# An antibody interface with YukD, one trial at a time

A lone histidine marked the binding site, set in a loop whose backbone was open to hydrogen bonding. It belonged to the target, YukD, a protein of the WXG100 secretion system (Wss) from Lachnospiraceae, and the binder was an antibody Fv. All structures and all shifts in binding described here were computed predictions, and none was checked by measurement.

Target sequence: MIIVDVFVPAVDRTYNFSLNESVSIGSIISEVTEMIEQKERVHLAGNKAELRLYNKEKKCPLPEDNTLNECSIKTGESLILV

Starting antibody: VH: QVQLQESGPGLVKPSETLSLTCTVSGFSVDDHNLHWVRQAPGKGLEWLGVILVFAVTRYNTPFTSRLTISVDTSKNQFSLKLSSVTAADTAVYYCARSQGTALEHWGQGTLVTVSS VL: EIVLTQSPDFQSVTPKEKVTITCRASQSVSSYLHWYQQKPDQSPKLLIKHATTLESGIPSRFSGSGSGTDFTLTINSLEAEDAATYYCQQGGDIRLTFGQGTKLEIK

Numbering runs sequentially along each chain, without an antibody numbering scheme. Antibody residues are labelled heavy or light.

At the start, heavy CDR-H2 lay against the target's strands, while heavy N33 hydrogen-bonded to the backbone of target P9 and heavy Q99 rested on target D12. Light CDR-L3 paired with the backbone of that histidine, target H43. Each trial was built on and compared with the current lead, initially the starting antibody.

## The heavy loops and the target's strands

Trial 1 made the substitution heavy V56W in CDR-H2, where the valine had rested against target V82. Predicted affinity decreased sharply. The variant could not be placed reliably on the target, so its contacts were unknown. An indole ring was probably too large for a space that suited valine.

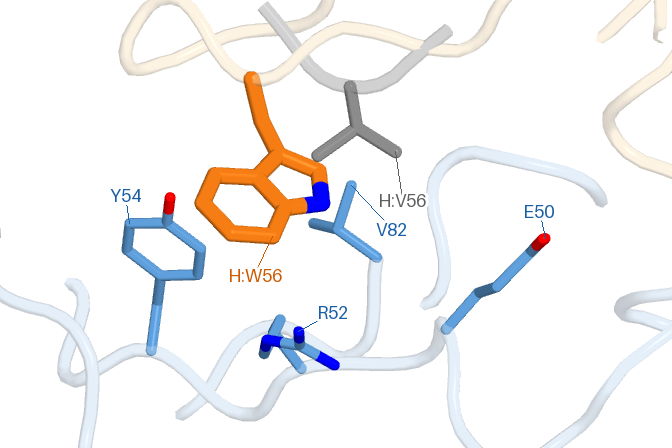
Heavy V56W is shown with the old side chain in gray, the new one in orange, and target E50, R52, Y54 and V82 in blue. Here and below, any dashes link polar atoms that lie close in one sampled model; only those that persist from model to model count as bonds in the text.

In trial 2, heavy T101G removed a CDR-H3 side chain that only grazed target A10. A large decrease in predicted affinity followed, and no dependable bound structure emerged. So faint a contact hardly explains the loss, although glycine may have made the loop too flexible.

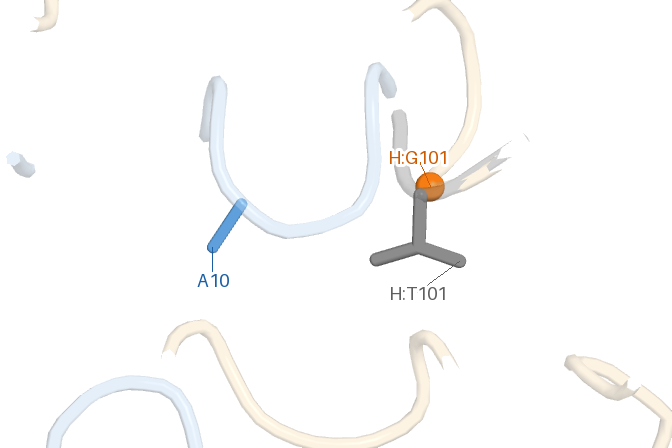
Heavy T101G is shown beside target A10.

Trial 3 tested heavy R58A in CDR-H2, where arginine formed a salt bridge with target E50. Predicted affinity fell steeply, and the binding arrangement became uncertain. Alanine has neither the charge nor the reach to pair with that glutamate, a likely reason for the decrease.

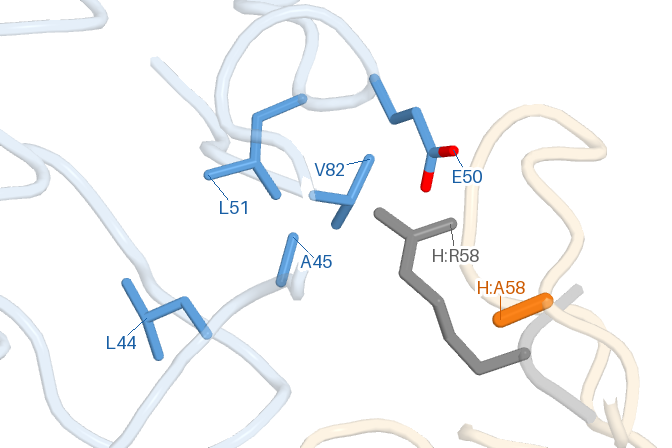
Heavy R58A is shown with target L44, A45, E50, L51 and V82.

## Around the target's proline loop

Trial 4 combined heavy H32Y + light L96Y, in CDR-H1 and CDR-L3, where neither old residue had a steady contact with the target. Predicted affinity increased greatly, and this variant became the current lead, carrying both tyrosines forward.

Heavy Y32 still had no lasting contact, and light Y96 merely brushed target A10. Elsewhere, heavy V53 gained packing against target P9, heavy R58 against target A45, and heavy T101 against target V11, while light Y32 lost its packing with target E40. The larger rings may have helped indirectly by settling neighbouring loops, but neither substitution could be credited alone.

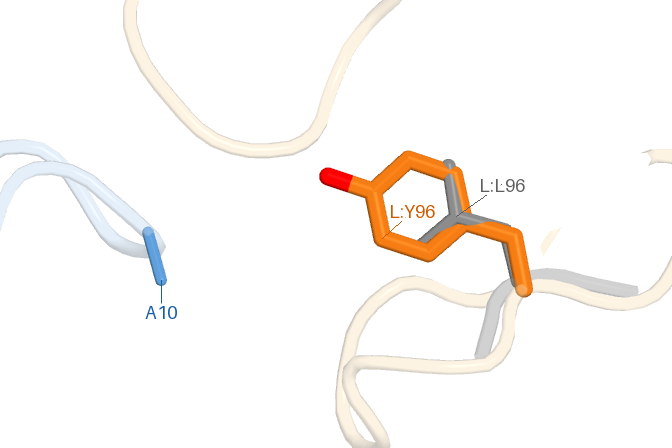
Light L96Y is shown next to target A10.

## The strand face and the surrounding loops

Trial 5 introduced heavy V56D, replacing the valine that lay against target V82. The decrease in predicted affinity was large, and no trustworthy placement was found. A carboxylate is costly to strip of water beside a hydrophobic residue. Together with trial 1, this suggested a need for something both compact and nonpolar.

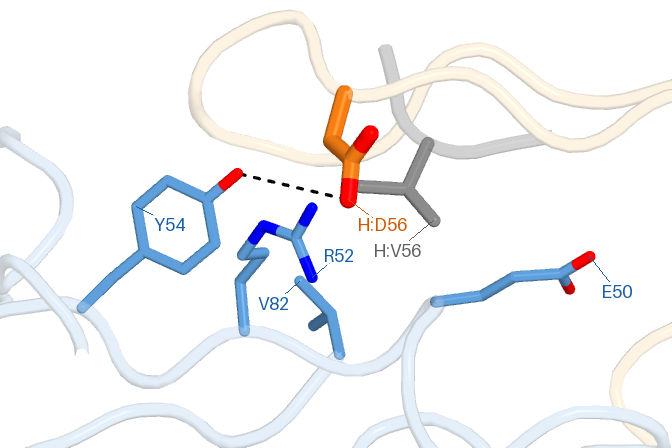
Heavy V56D is shown with target E50, R52, Y54 and V82.

Trial 6 paired heavy F54G + light S30R. The CDR-H2 phenylalanine had nestled against target Y54, K59 and I80, whereas the CDR-L1 serine only skimmed target E40. Predicted affinity dropped markedly, with no reliable structure for the complex. Losing the ring's broad nonpolar surface was a plausible cause, though the arginine could have contributed.

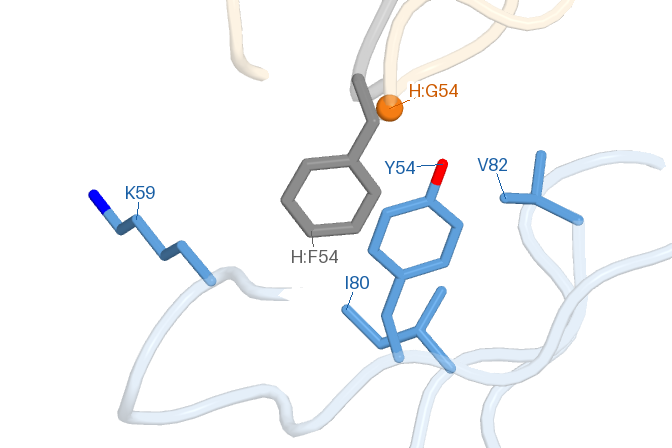
Heavy F54G is shown with target Y54, K59, I80 and V82, the variant overlaid on the earlier design's pose.

In trial 7, heavy V56D + heavy G100L changed the valine beside target V82 and a CDR-H3 glycine in light contact with target P9, A10, V11 and D12. Predicted affinity decreased greatly. The antibody adopted a different pose, with heavy L100 against target D5, T14 and Y15 and heavy D56 lacking a steady partner. The aspartate had already been harmful alone, so the leucine's share was unclear, but its bulk may have displaced the loop.

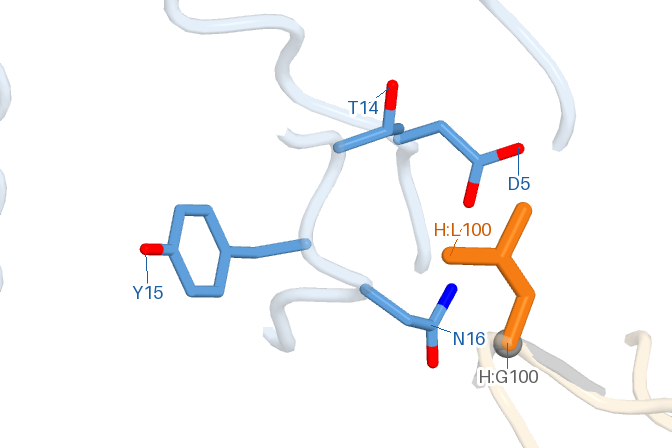
Heavy G100L is shown with target D5, T14, Y15 and N16, the old binder overlaid on the new pose.

## The histidine loop and the nearby glutamate

Trial 8 made light I94S in CDR-L3. The isoleucine had covered target L44 and A45 while its backbone hydrogen-bonded to that of target H43. The result was a steep fall in predicted affinity.

Serine kept the backbone bond and the contact with target A45, and even added a hydrogen bond to the backbone of target G46. However, packing with target L44 disappeared, as did a bond from heavy R58 to the backbone of target V82. A new hydrogen bond must compete with water, and this one apparently could not repay the lost hydrophobic contact.

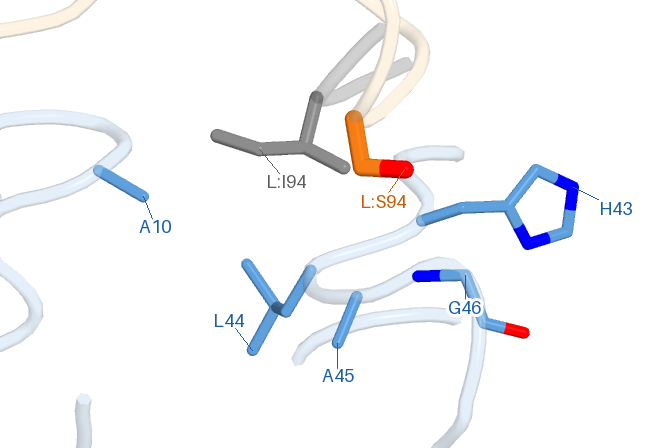
Light I94S is shown with target A10, H43, L44, A45 and G46.

Trial 9 tried heavy R58K. In the current lead, arginine lay against target A45, formed the salt bridge with target E50 and hydrogen-bonded to the backbone of target V82. Predicted affinity decreased. Lysine made only glancing contact with target L44, A45, E50, L51 and V82, and heavy V53 lost its packing with target P9. Positive charge alone seemed insufficient, probably because arginine's longer side chain and flat guanidinium group can engage several partners at once.

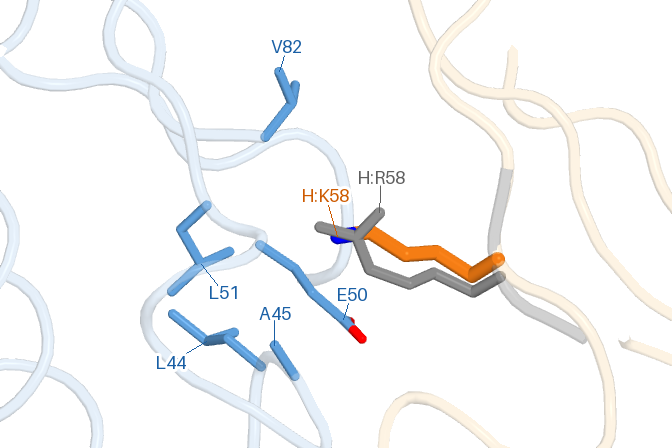
Heavy R58K is shown among target L44, A45, E50, L51 and V82.

## The proline and histidine loops

Trial 10 joined heavy T101F + light Y32I. The threonine had rested on target V11, and the CDR-L1 tyrosine on target V11 and V42. Predicted affinity decreased sharply, and the complex could not be modelled with confidence. Phenylalanine may have crowded the interface, or isoleucine may have failed to replace the tyrosine's flat surface.

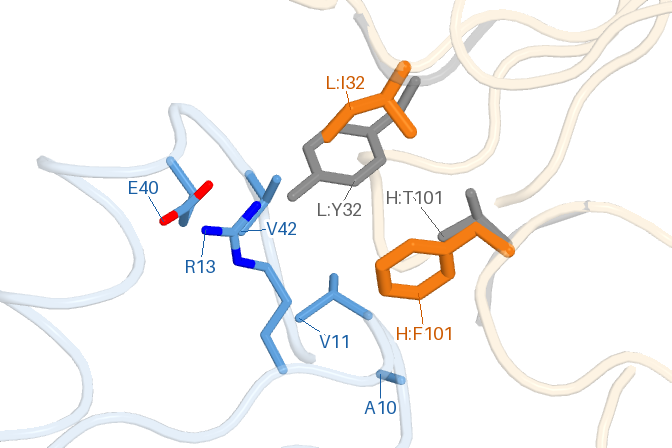
Heavy T101F + light Y32I is shown with target A10, V11, R13, E40 and V42, the variant overlaid on the earlier design's pose.

In trial 11, heavy V53L lengthened a CDR-H2 side chain that touched target P9 and V82. Predicted affinity was essentially unchanged, and the current lead kept its valine. Leucine retained target P9 but exchanged target V82 for I80, apparently an even trade of nonpolar contacts.

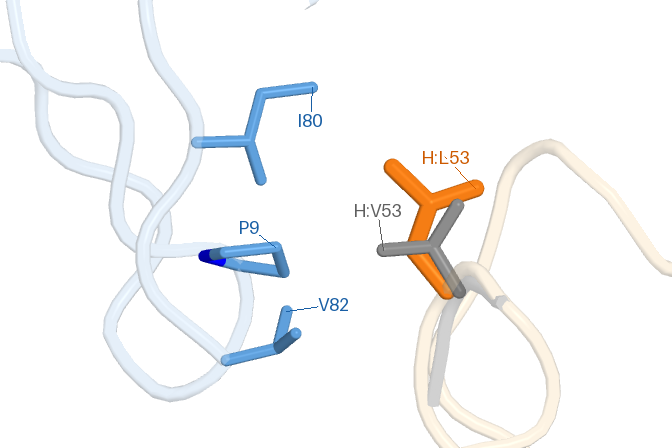
Heavy V53L is shown with target P9, I80 and V82.

Trial 12 made light G92S in CDR-L3, where glycine shared a backbone hydrogen bond with target H43. Predicted affinity increased, and the serine joined both tyrosines in the current lead. It preserved that bond and added one to the backbone of target R41, although light Y32 lost its packing with target V11. The gain probably came from adding a polar contact without, as happened in trial 8, giving up a hydrophobic side chain. Serine may also have stiffened the loop.

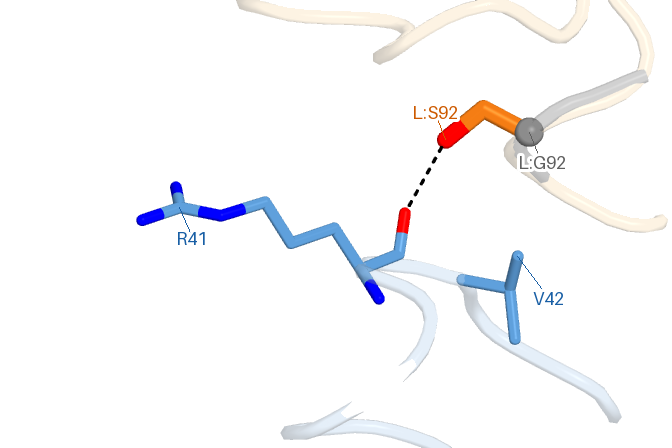
Light G92S is shown beside target R41 and V42.

## CDR-H2 and its neighbours across the interface

Trial 13 combined heavy F54I + heavy V56I, altering the ring against target Y54, K59 and I80 and the valine against target V82. A large decrease in predicted affinity resulted, and the antibody's position was left uncertain. Both replacements were hydrophobic, which suggested that shape mattered too, although their effects could not be separated.

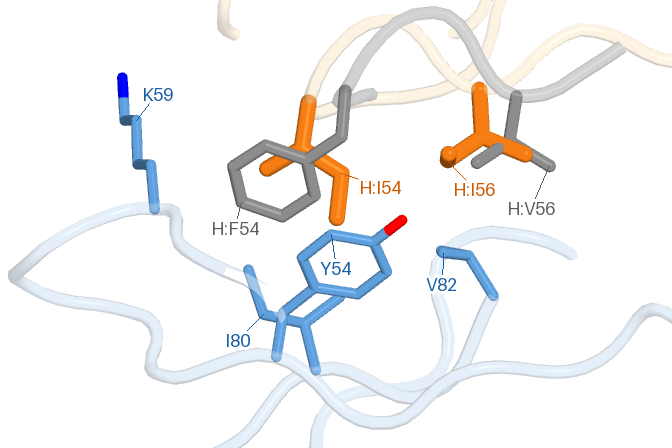
Heavy F54I + heavy V56I is shown with target Y54, K59, I80 and V82.

Trial 14 tested heavy R58K + heavy T101E. The arginine had engaged target A45, E50 and V82, and the threonine target V11. Predicted affinity fell a long way. Lysine again made only faint contacts, glutamate just brushed target A10 and V11, and heavy V53 lost its hold on target P9. Lysine alone had cost less, albeit in an earlier lead, so a charge beside these nonpolar residues probably added to the penalty.

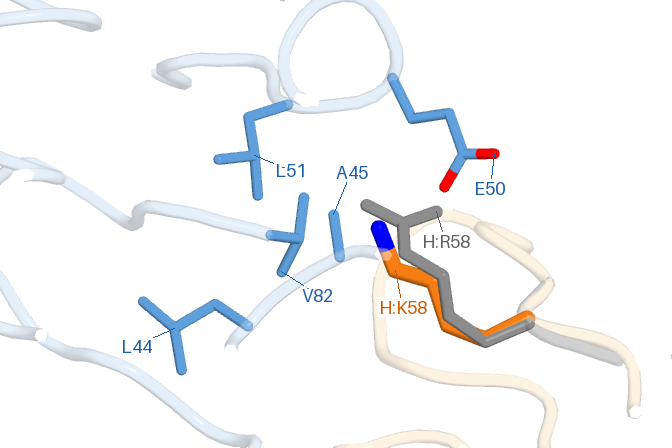
Heavy R58K is shown with target L44, A45, E50, L51 and V82.

In trial 15, heavy N33I + light S92V replaced two polar residues. The CDR-H1 asparagine had hydrogen-bonded to the backbone of target P9, and the serine to the backbones of target R41 and H43. Predicted affinity decreased greatly.

The pose shifted, leaving heavy I33 scarcely touching target P9 and light V92 against target V42. Heavy T101 gained hydrogen bonds and packing with target D12, but heavy V53, R58 and Q99 lost their packing with target P9, A45 and D12, respectively. Neither new side chain can form hydrogen bonds, so the pair had likely removed anchors that kept the antibody aligned.

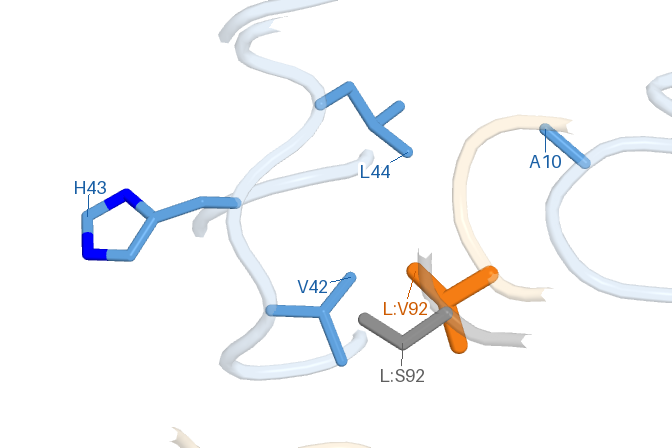
Light S92V is shown with target A10, V42, H43 and L44, the old binder overlaid on the new pose.

Trial 16 reversed a charge with heavy R58D, at the arginine that spanned target A45, E50 and V82. Predicted affinity dropped steeply, and no convincing bound arrangement was obtained. A short acidic side chain would be expected to repel target E50, consistent with the preference for arginine over alanine and lysine.

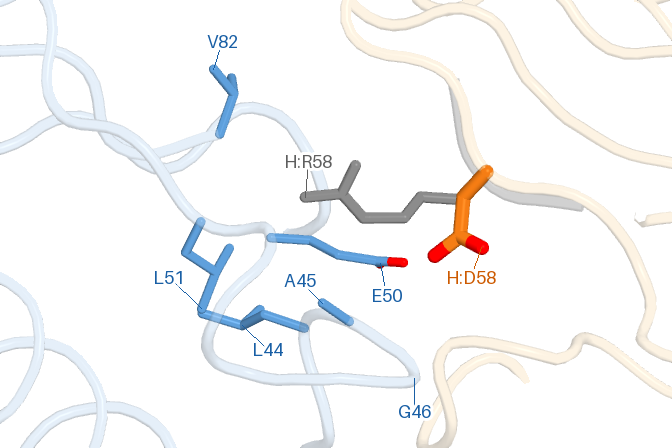
Heavy R58D is shown with target L44, A45, G46, E50, L51 and V82, the variant overlaid on the earlier design's pose.

Trial 17 paired heavy V56I + light Y96L, changing the valine on target V82 and reverting the tyrosine that grazed target A10. The decrease in predicted affinity was large. Isoleucine still met target V82, while light L96 had no steady contact. Light I94 regained packing with target A10, and heavy V53 lost the contact with target P9 that had appeared in trial 4. This fitted an indirect supporting role for light Y96, but heavy V56I was never tried alone and might also have been responsible.

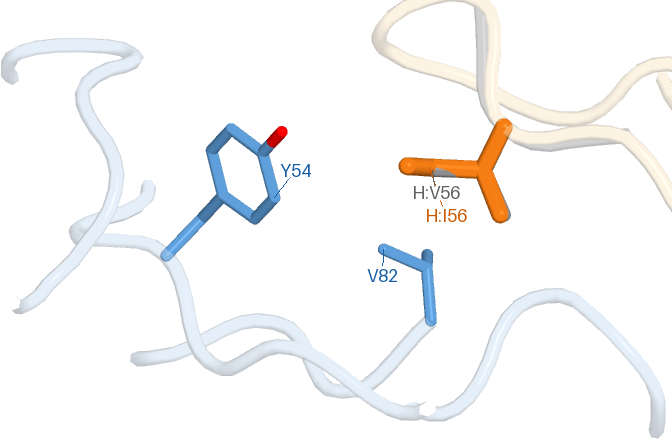
Heavy V56I is shown beside target Y54 and V82.

## The whole interface

The best design of the series came from trial 12 and carried heavy H32Y + light G92S + light L96Y. Its predicted affinity was far higher than that of the start, and its interface was modelled with moderate confidence.

Final antibody: VH: QVQLQESGPGLVKPSETLSLTCTVSGFSVDDYNLHWVRQAPGKGLEWLGVILVFAVTRYNTPFTSRLTISVDTSKNQFSLKLSSVTAADTAVYYCARSQGTALEHWGQGTLVTVSS VL: EIVLTQSPDFQSVTPKEKVTITCRASQSVSSYLHWYQQKPDQSPKLLIKHATTLESGIPSRFSGSGSGTDFTLTINSLEAEDAATYYCQQGSDIRYTFGQGTKLEIK

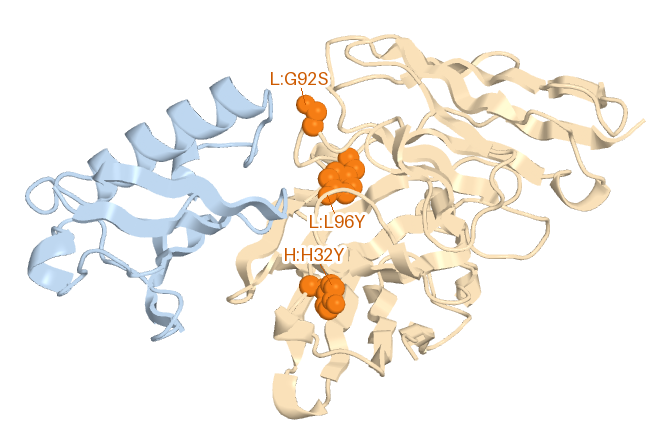
The final complex is shown with the target in pale blue, the binder in pale orange, and side chains that differ from the start as orange spheres.

Against the target's strands, the predictions favored an aromatic ring at heavy 54 and a compact valine at heavy 56, with either valine or leucine at heavy 53. Target E50 was best served by arginine at heavy 58. Along the histidine loop, they favored a small hydrogen-bonding serine at light 92 and a hydrophobic isoleucine at light 94, with tyrosine at light 32 beside target E40 and V42. Near the proline loop, they favored asparagine at heavy 33 and threonine at heavy 101, supported by the tyrosine pair at heavy 32 and light 96. The preferences at heavy 32, 33 and 54 and light 32 and 96 rested on paired substitutions and were less certain.

The predictions argued against bulk or negative charge at heavy 56, glycine at heavy 101, and replacing heavy R58, even with lysine. They also disfavored trading hydrophobic packing for a hydrogen bond, or giving up the polar side chains that held the target's backbone.